Engineer: The site on this target is a helix rich in acidic side chains, with basic ones close by and a few greasy patches in between. How does a binder satisfy both the charge and the grease? The target is an ABC transporter domain-containing protein from Bacteria, part of a family whose ATP-binding domains power transport across membranes.

Target sequence: MKSIRIKDLSFAYQLENPIFTNASLELPFNEITFLKGANGSGKTTLCRILSGLEKRYIGSININNLNFKPFSFTERAKSIIYLKQEPLSNVVAATPEDDLTLWQHGFDKHPNESSSELRKRVMERLRIKDLKDKPFWELSGGQVKRIGLAALLINYDKYWILDEPISGLDNTLIRIFIEILEERKTLGKGCLIISHKEDKILNLIDKSYLIQNEHIEQIARKF

The binder is a nanobody, and its three CDR loops do the reaching.

Starting binder sequence: QVQLQESGGGLVQAGGSLRLSCAASGSISSIIAMGWYRQAPGKQRELVAVITEFGTKYADSVKGRFTISRDNAKNTVYLQMDSLRPEDTAVYYCNARRVGRSTKQYWGQGTQVTVSS

Predicted structure:
Amino acid sequence: MKSIRIKDLSFAYQLENPIFTNASLELPFNEITFLKGANGSGKTTLCRILSGLEKRYIGSININNLNFKPFSFTERAKSIIYLKQEPLSNVVAATPEDDLTLWQHGFDKHPNESSSELRKRVMERLRIKDLKDKPFWELSGGQVKRIGLAALLINYDKYWILDEPISGLDNTLIRIFIEILEERKTLGKGCLIISHKEDKILNLIDKSYLIQNEHIEQIARKF
Amino acid sequence: QVQLQESGGGLVQAGGSLRLSCAASGSISSIIAMGWYRQAPGKQRELVAVITEFGTKYADSVKGRFTISRDNAKNTVYLQMDSLRPEDTAVYYCNARRVGRSTKQYWGQGTQVTVSS
Repeated sequence: MKSIRIKDLSFAYQLENPIFTNASLELPFNEITFLKGANGSGKTTLCRILSGLEKRYIGSININNLNFKPFSFTERAKSIIYLKQEPLSNVVAATPEDDLTLWQHGFDKHPNESSSELRKRVMERLRIKDLKDKPFWELSGGQVKRIGLAALLINYDKYWILDEPISGLDNTLIRIFIEILEERKTLGKGCLIISHKEDKILNLIDKSYLIQNEHIEQIARKF
Repeated sequence: QVQLQESGGGLVQAGGSLRLSCAASGSISSIIAMGWYRQAPGKQRELVAVITEFGTKYADSVKGRFTISRDNAKNTVYLQMDSLRPEDTAVYYCNARRVGRSTKQYWGQGTQVTVSS
């Protein structure tokens, strides 16, 4: 079974203010896992650790029984994709077409032709095809958010780590996101959703954790 | 509201091939997944393959032998079954999943596939 296993994770930016103390959890790639926490509880810090942006932790993180810590960006990108809360923080190229190409292949020399057709279909589904060549500074926050959803859909076979993915979405986009999650469950694929609220997706969640007081504990879903 | 019409079953010798078809009609705009299940005599109905806009899933017993595909213009899914074995003998049912206030499933009438040794 493909998973991320986190064991006895400890981390602090400042020694006197620990973020995590011996935190452990498992993230099966075939389940939708919800991580609940208040602002400042360490949610973004966990995302930074899992995406490889922060490496100064104690404990172990394994992807499919392989130690994650020495992985290059390219090696991590074969298994996981991380969507940050702030829409523009996810942007790495000037236009949506170029950005999605980089999201799809990472650091490959050439996209294959089937990859180009997938990008086209995804853009049509999210109604952003007419934006493909527009500079990001000309796009609204909602349009940039749709491009973030497109990045997930073109990386469908990877595990998704989603930081506050519903925040700032209008009702139409929330419905689209829920449809995407339902479709994903049908294929036996999952994600990590990190948020302070779960009410819109409660019936889709397979497992929940609470991050609080330097610890991460499995909890029952709230009704 | 969603009607599913299957075709393409029959009798085939082991090692042979069949292609099943399932055409969807009615309120099809909200269908997120279509697929095939099968039920052998005395056994539970089991997933064979499912297809969505963004991927496929196969039962382990059919991986590499069966291929699911979709023709969006005809709202039809196909199951290409190659290297058939006697244990593939079953009634094959088309399935569709539709999103609304709650996800609903729709089933076809079933088509018999018989693989002789």

Analyst: Everything here, poses and binding effects alike, is computed by models and not measured at the bench. Numbers simply count along each chain, so they won't match standard antibody schemes. In the starting pose, binder I32 in CDR1 rests against target E182 and E183. In CDR2, V50 meets T186, T52 meets E183 and L187, E53 forms a salt bridge with R125, F54 reaches V122, R125, L153, Y156 and E183, and K57 lies along L187. In CDR3, R97 contacts T186 and T103 hydrogen-bonds to E182.

Engineer: Take two swaps together: T to V at position 52 in CDR2 and V to K at position 99 in CDR3. What do the old residues do?

Analyst: T52 touches E183 and L187, while V99 only grazes E179 and E182. The new design scores far above the start and becomes the best design so far. V52 keeps both contacts and adds Y156 and T186; K99 still only grazes the two glutamates, and T103 loses its hydrogen bond to E182. A nonpolar side chain probably suits the greasy part of the site, and a positive one the acids, but the pair can't be credited separately.

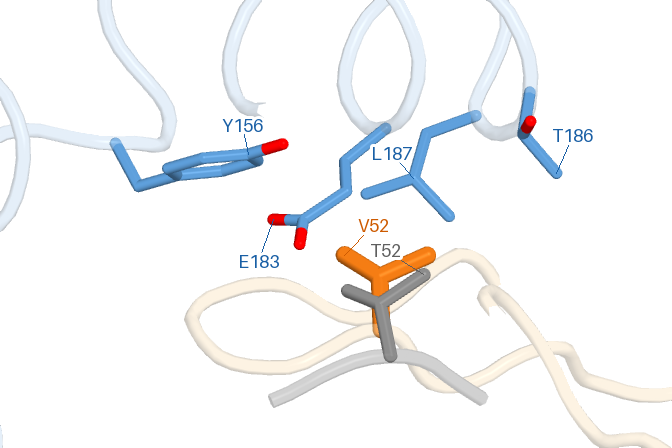
Close-up of the swap T to V at position 52, old side chain gray and new one orange, with target residues Y156, E183, T186 and L187 in blue. In every panel, a dashed line is a polar contact in that particular model; the text follows the consensus of the predictions, so the two can differ.

Engineer: Next, F to R at position 54, in CDR2. The target has acids nearby, but what does F54 touch?

Analyst: Mostly grease and bases: L118, R121, V122, R125, L153 and Y156. With arginine there, the design falls far below the best design so far, which stays as it was. The model finds no placement it trusts, so there are no new contacts to read. A likely reason is that a positive charge is poorly matched to nonpolar residues and two arginines.

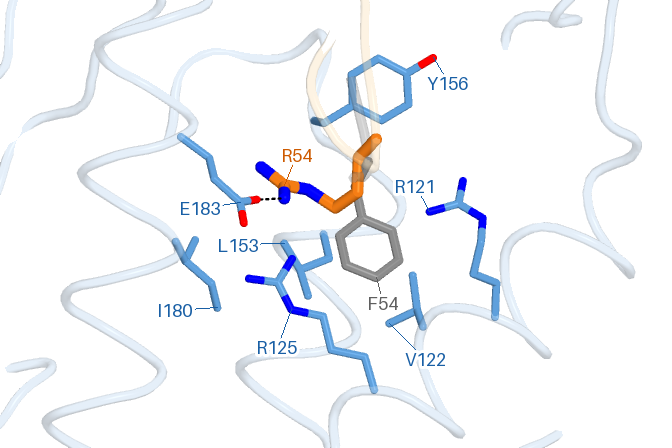
Close-up of the swap F to R at position 54, with target residues including R121, V122, R125, L153 and Y156.

Engineer: Back to position 52, with V to I. That adds just a little more grease.

Analyst: V52 currently touches Y156, E183, T186 and L187. The isoleucine design scores below the best design so far and is not kept. I52 holds on to Y156, E183 and L187 but loses T186, and I32 loses E182. The extra bulk may be slightly too much for the space.

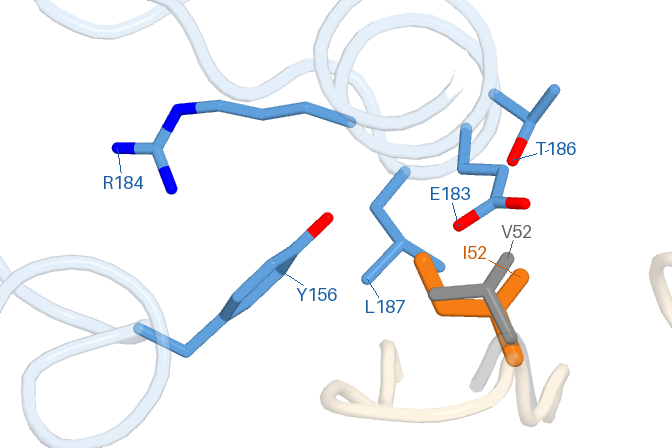
Close-up of the swap V to I at position 52, with target residues Y156, E183, R184, T186 and L187.

Engineer: What about I to K at position 32, in CDR1, facing those glutamates?

Analyst: I32 rests against E182 and E183. The lysine version scores level with the best design so far, so it isn't carried forward. K32 merely brushes T186, and V50, V52 and F54 each lose a contact, while the backbone of E53 gains a hydrogen bond to E183. Lysine's charge near an acidic patch might offset the lost contacts, though the pose shows no salt bridge to prove it.

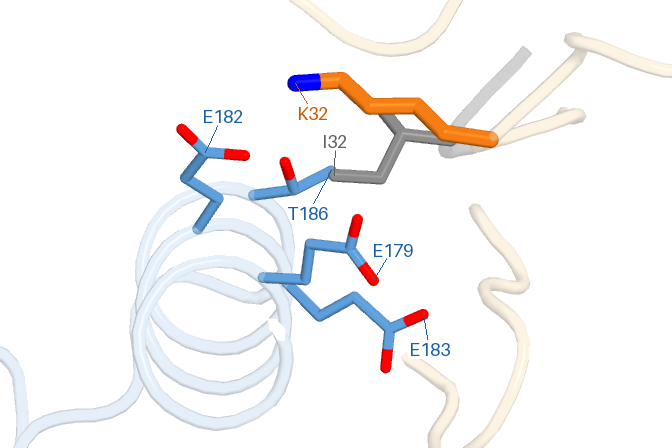
Close-up of the swap I to K at position 32, with target residues E179, E182, E183 and T186.

Engineer: Then K to I at position 57, near the end of CDR2?

Analyst: K57 lies along L187, its one listed contact. Without the lysine, the design lands far below the best design so far, and no reliable pose comes back. The contacts don't explain this, since isoleucine should be at ease beside a leucine.

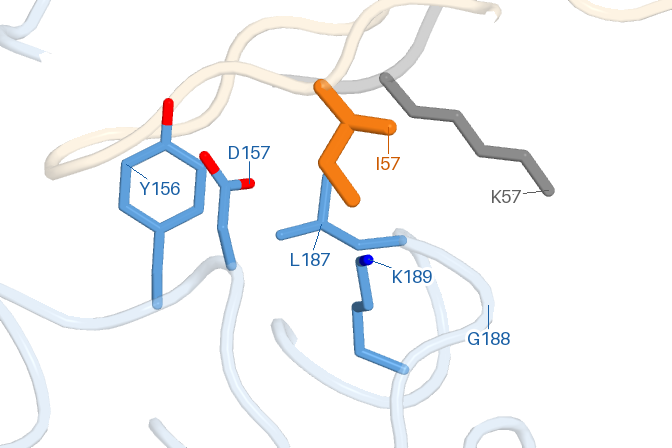
Close-up of the swap K to I at position 57, with target residues Y156, D157, L187, G188 and K189.

Engineer: Try two in CDR2: V to I at position 52 with G to V at position 55.

Analyst: V52 makes the four contacts already described, and G55 just skims Y156 and L187. The double swap scores far below the best design so far, with no dependable pose. I52 alone costs less than this, so adding V55 appears to deepen the loss. Glycine has no side chain, and valine's bulk may be hard to fit so close to the target.

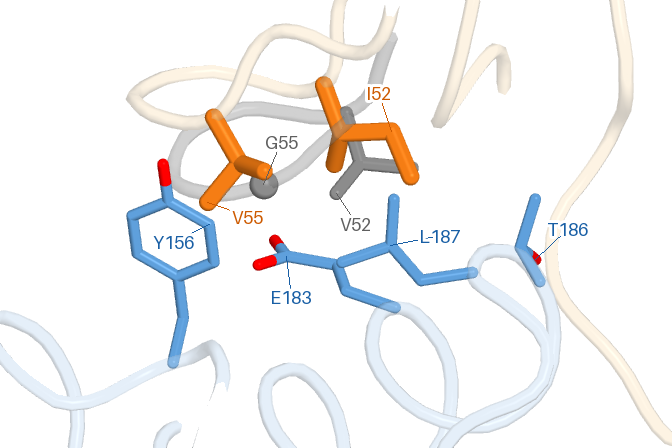
Close-up of the swaps V to I at position 52 and G to V at position 55, with target residues Y156, E183, T186 and L187.

Engineer: Position 54 again, this time F to L. It stays greasy but loses the ring.

Analyst: F54 still spans L118, R121, V122, R125, L153 and Y156. The leucine design scores above the best design so far and replaces it. L54 keeps L153 and Y156, lets the other four go, and picks up E183, R184 and L187, with a backbone hydrogen bond to E183. V50 loses L187 and V52 loses Y156. A smaller nonpolar side chain probably sits better here.

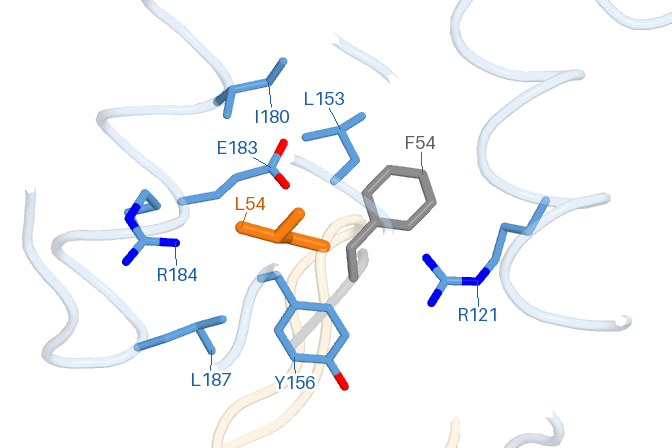
Close-up of the swap F to L at position 54, with target residues including L153, Y156, E183, R184 and L187.

Engineer: Now R to G at position 101 in CDR3, which removes a whole side chain.

Analyst: R101 rests against N203. Its removal leaves the score about even with the best design so far, and the swap is not adopted. G101 makes a backbone hydrogen bond to E182 instead. That new bond may make up for the lost contact.

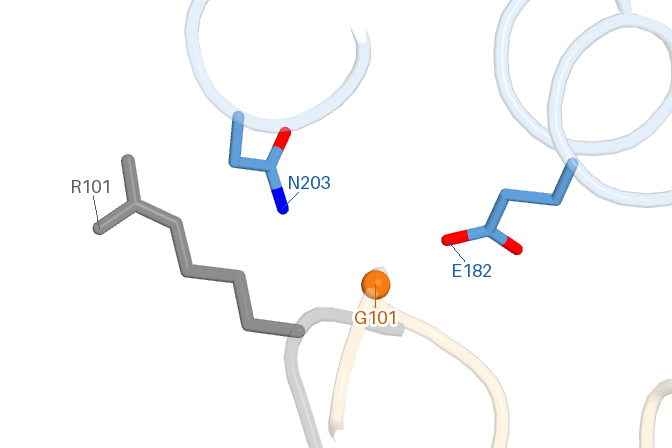
Close-up of the swap R to G at position 101, with target residues E182 and N203.

Engineer: And V to Y at position 52?

Analyst: V52 now touches E183, T186 and L187. Tyrosine puts the design far below the best design so far, and the model settles on no clear pose. Size is the likely problem, as isoleucine is also predicted to be worse than valine here.

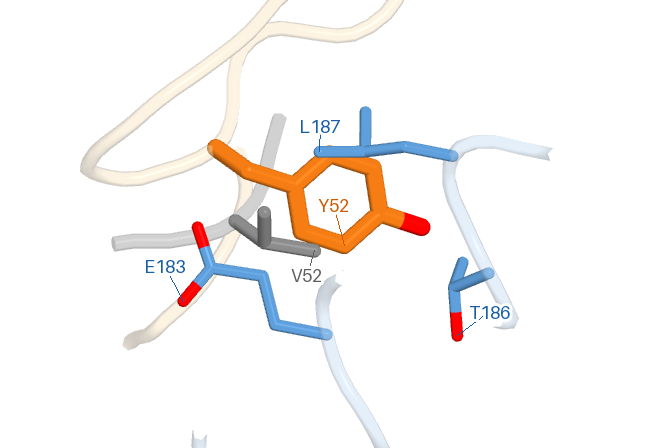
Close-up of the swap V to Y at position 52, with target residues E183, T186 and L187.

Engineer: Over to CDR3: G to I at position 100.

Analyst: G100 gives a backbone hydrogen bond to E182. With isoleucine, the score drops far below that of the best design so far. I100 lies against E182 and K185 but the backbone bond is gone; K99 gains contact with E182, and I32 loses E183. A greasy side chain between two charged ones is probably a poor trade for a hydrogen bond.

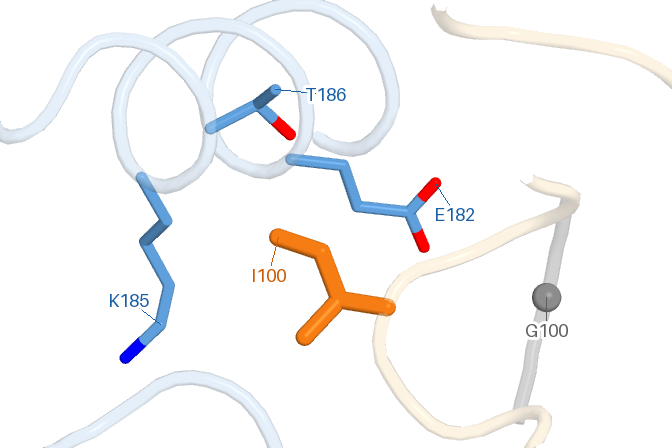
Close-up of the swap G to I at position 100, the old binder laid onto the new pose, with target residues E182, K185 and T186.

Engineer: Two neighbours in CDR2 next: G to A at position 55 and T to L at position 56.

Analyst: Both have light contacts, G55 with Y156 and L187, T56 with L187 alone. Together the swaps score far below the best design so far, and no trustworthy pose emerges. Such slight contacts don't explain so large a drop, and nothing here separates the two swaps.

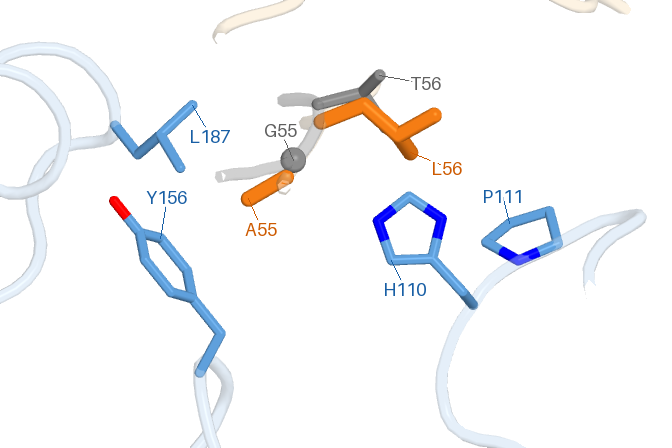
Close-up of the swaps G to A at position 55 and T to L at position 56, with target residues H110, P111, Y156 and L187.

Engineer: Position 100 once more, G to Y. That is bulkier still than isoleucine.

Analyst: The residue being replaced holds E182 through its backbone. The tyrosine design matches the best design so far without passing it, so glycine stays. Y100 keeps the backbone bond to E182, adds a hydrogen bond to E179, and rests against R175 and E179. Unlike isoleucine, tyrosine has a polar hydroxyl, which probably helps it live among charges.

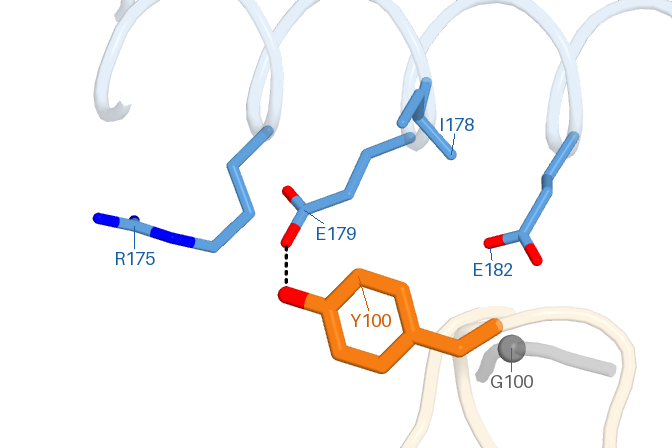
Close-up of the swap G to Y at position 100, with target residues R175, I178, E179 and E182.

Engineer: How about V to F at position 52 together with G to S at position 100?

Analyst: V52 touches E183, T186 and L187; G100 has its backbone bond to E182. The pair scores far below the best design so far, again without a pose to rely on. Phenylalanine's size is a plausible cause, given tyrosine's result at 52, but serine's share is unknown.

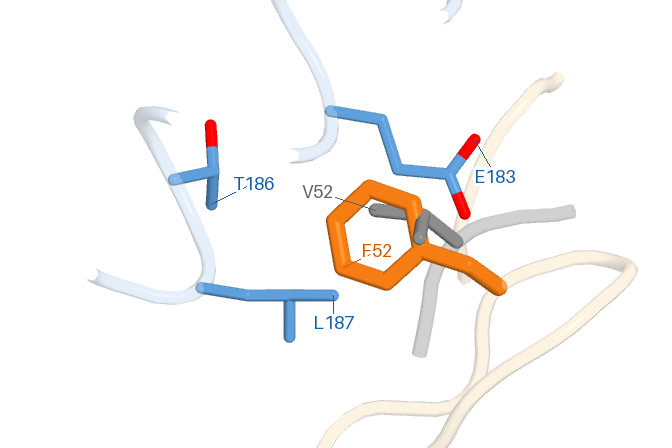
Close-up of the swap V to F at position 52, with target residues E183, T186 and L187.

Engineer: Two asparagines, then: K to N at position 99 and G to N at position 100.

Analyst: K99 now forms a salt bridge with E179, and G100 keeps its backbone bond to E182. The double swap ends up far below the best design so far. N99 only grazes E182, the side chain of N100 hydrogen-bonds to the backbone of E182, and I32 loses E183. Neutral asparagine cannot replace lysine's salt bridge, which may be part of the loss, though the swaps aren't tested apart.

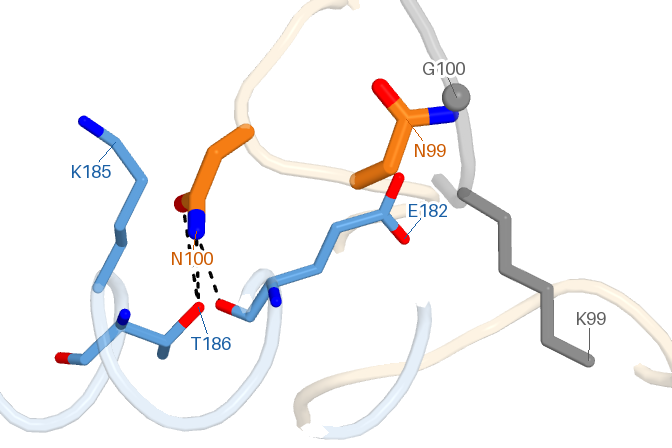
Close-up of the swaps K to N at position 99 and G to N at position 100, the old binder laid onto the new pose, with target residues E182, K185 and T186.

Engineer: In CDR1, what happens with I to F at position 32?

Analyst: I32 rests against E179 and E183. Phenylalanine scores below the best design so far, so isoleucine remains. F32 has only faint contact with E182, E183 and T186, and G100 loses its backbone bond to E182. The larger ring probably fits less well here.

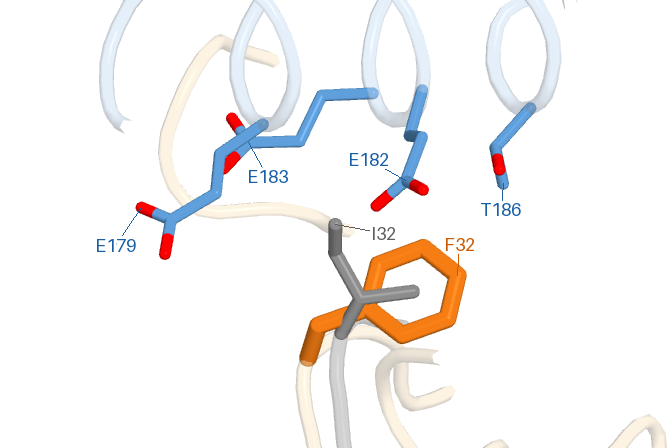
Close-up of the swap I to F at position 32, with target residues E179, E182, E183 and T186.

Engineer: Two more in CDR2: L to Y at position 54 and K to M at position 57.

Analyst: L54 touches L153, Y156, E183, R184 and L187 and has a backbone bond to E183, while K57 lies along L187. With both changed, the design scores far below the best design so far, and the pose is not dependable. Tyrosine's bulk and methionine's lack of charge are both possible causes, and the result can't choose between them.

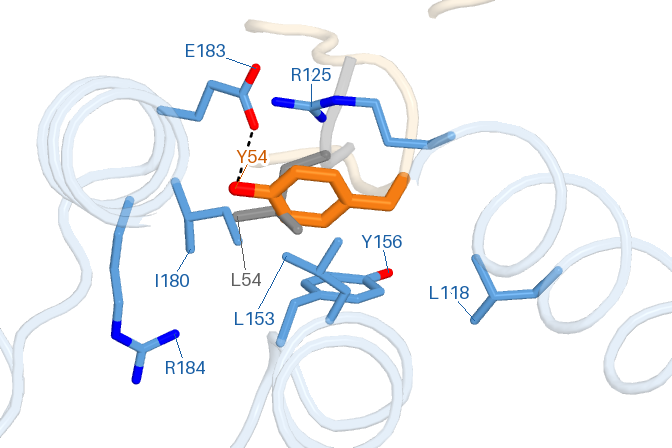
Close-up of the swap L to Y at position 54, with target residues including R125, L153, Y156, E183 and R184.

Engineer: Now a gentle pair: I to L at position 32 and R to K at position 97.

Analyst: I32 touches E179 and E183, and R97 grazes T186. This design scores above the best design so far and takes its place, with both swaps carried forward. L32 rests against E182 and E183, while K97 grazes T186 just as arginine did. Each swap keeps the character of the old residue, but the contacts don't show which one helps.

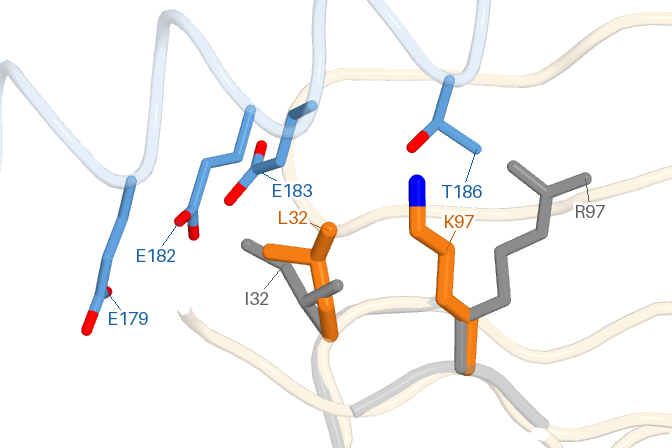
Close-up of the swaps I to L at position 32 and R to K at position 97, with target residues E179, E182, E183 and T186.

Engineer: And L to H at position 54 with K to Q at position 57?

Analyst: L54 has backbone bonds to R121 and E183 and touches L153, Y156, E183, R184 and L187; K57 lies along L187. The pair scores below the best design so far. H54 hydrogen-bonds to R121 and touches R121, V122, R125 and L153, but loses the rest. Q57 stays on L187 and bonds to its backbone, while V50 loses T186. Polar histidine is probably a weaker match for the greasy contacts, though glutamine may share the blame.

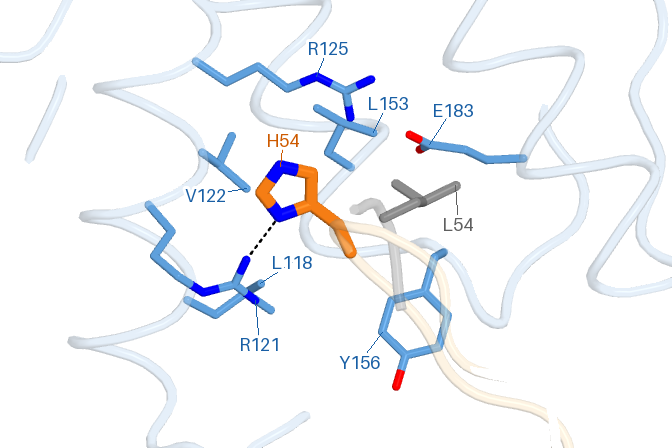
Close-up of the swap L to H at position 54, with target residues including R121, V122, R125, L153 and Y156.

Engineer: So which design stands at the end, and how does it differ from the start?

Analyst: It is the one with L32 and K97, built on V52, K99 and L54. It scores far above the start, and its modelled interface is confident.

Final binder sequence: QVQLQESGGGLVQAGGSLRLSCAASGSISSILAMGWYRQAPGKQRELVAVIVELGTKYADSVKGRFTISRDNAKNTVYLQMDSLRPEDTAVYYCNAKRKGRSTKQYWGQGTQVTVSS

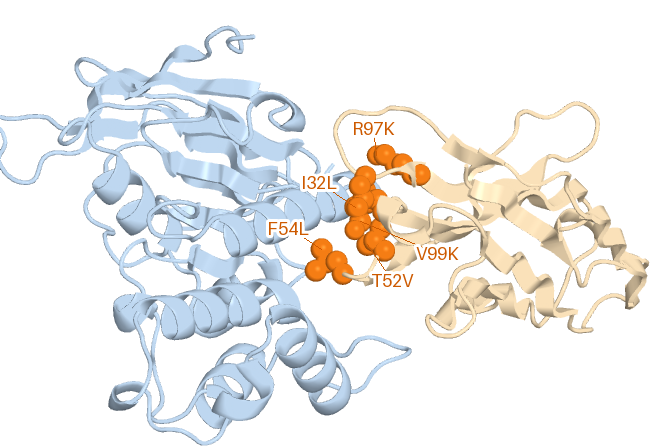
The whole final complex, target pale blue and binder pale orange, with the side chains that differ from the start as orange spheres.

Engineer: What does this target want from a binder?

Analyst: The predictions favor a compact, nonpolar core in CDR2 with charge and backbone bonds around it. At 52, valine serves best against E183, T186 and L187; isoleucine and tyrosine both lose, and phenylalanine does so in a pair. At 54, leucine beats phenylalanine, and arginine fails badly. Tyrosine and histidine also lose there, but only alongside changes at 57.

At 57, keep lysine: isoleucine alone is costly, even if the contacts don't say why. Leave G55 and T56 alone too, since every combination that alters them falls far short.

In CDR3, lysine at 99 suits E179, though it was only ever changed with a partner. At 100, what seems to matter is the backbone bond to E182: glycine and tyrosine keep it, while isoleucine loses it and scores far lower. In CDR1, position 32 favors a medium-sized nonpolar residue against E182 and E183. Leucine is in the final design, lysine holds level with isoleucine, and phenylalanine is worse.

Engineer: And what is still open?

Analyst: E53 and V50 were never varied. E53 has a backbone bond to R121 and touches R125, but its negative charge also sits close to E183, so its net value is unclear. Whether any of these designs truly binds is unknown.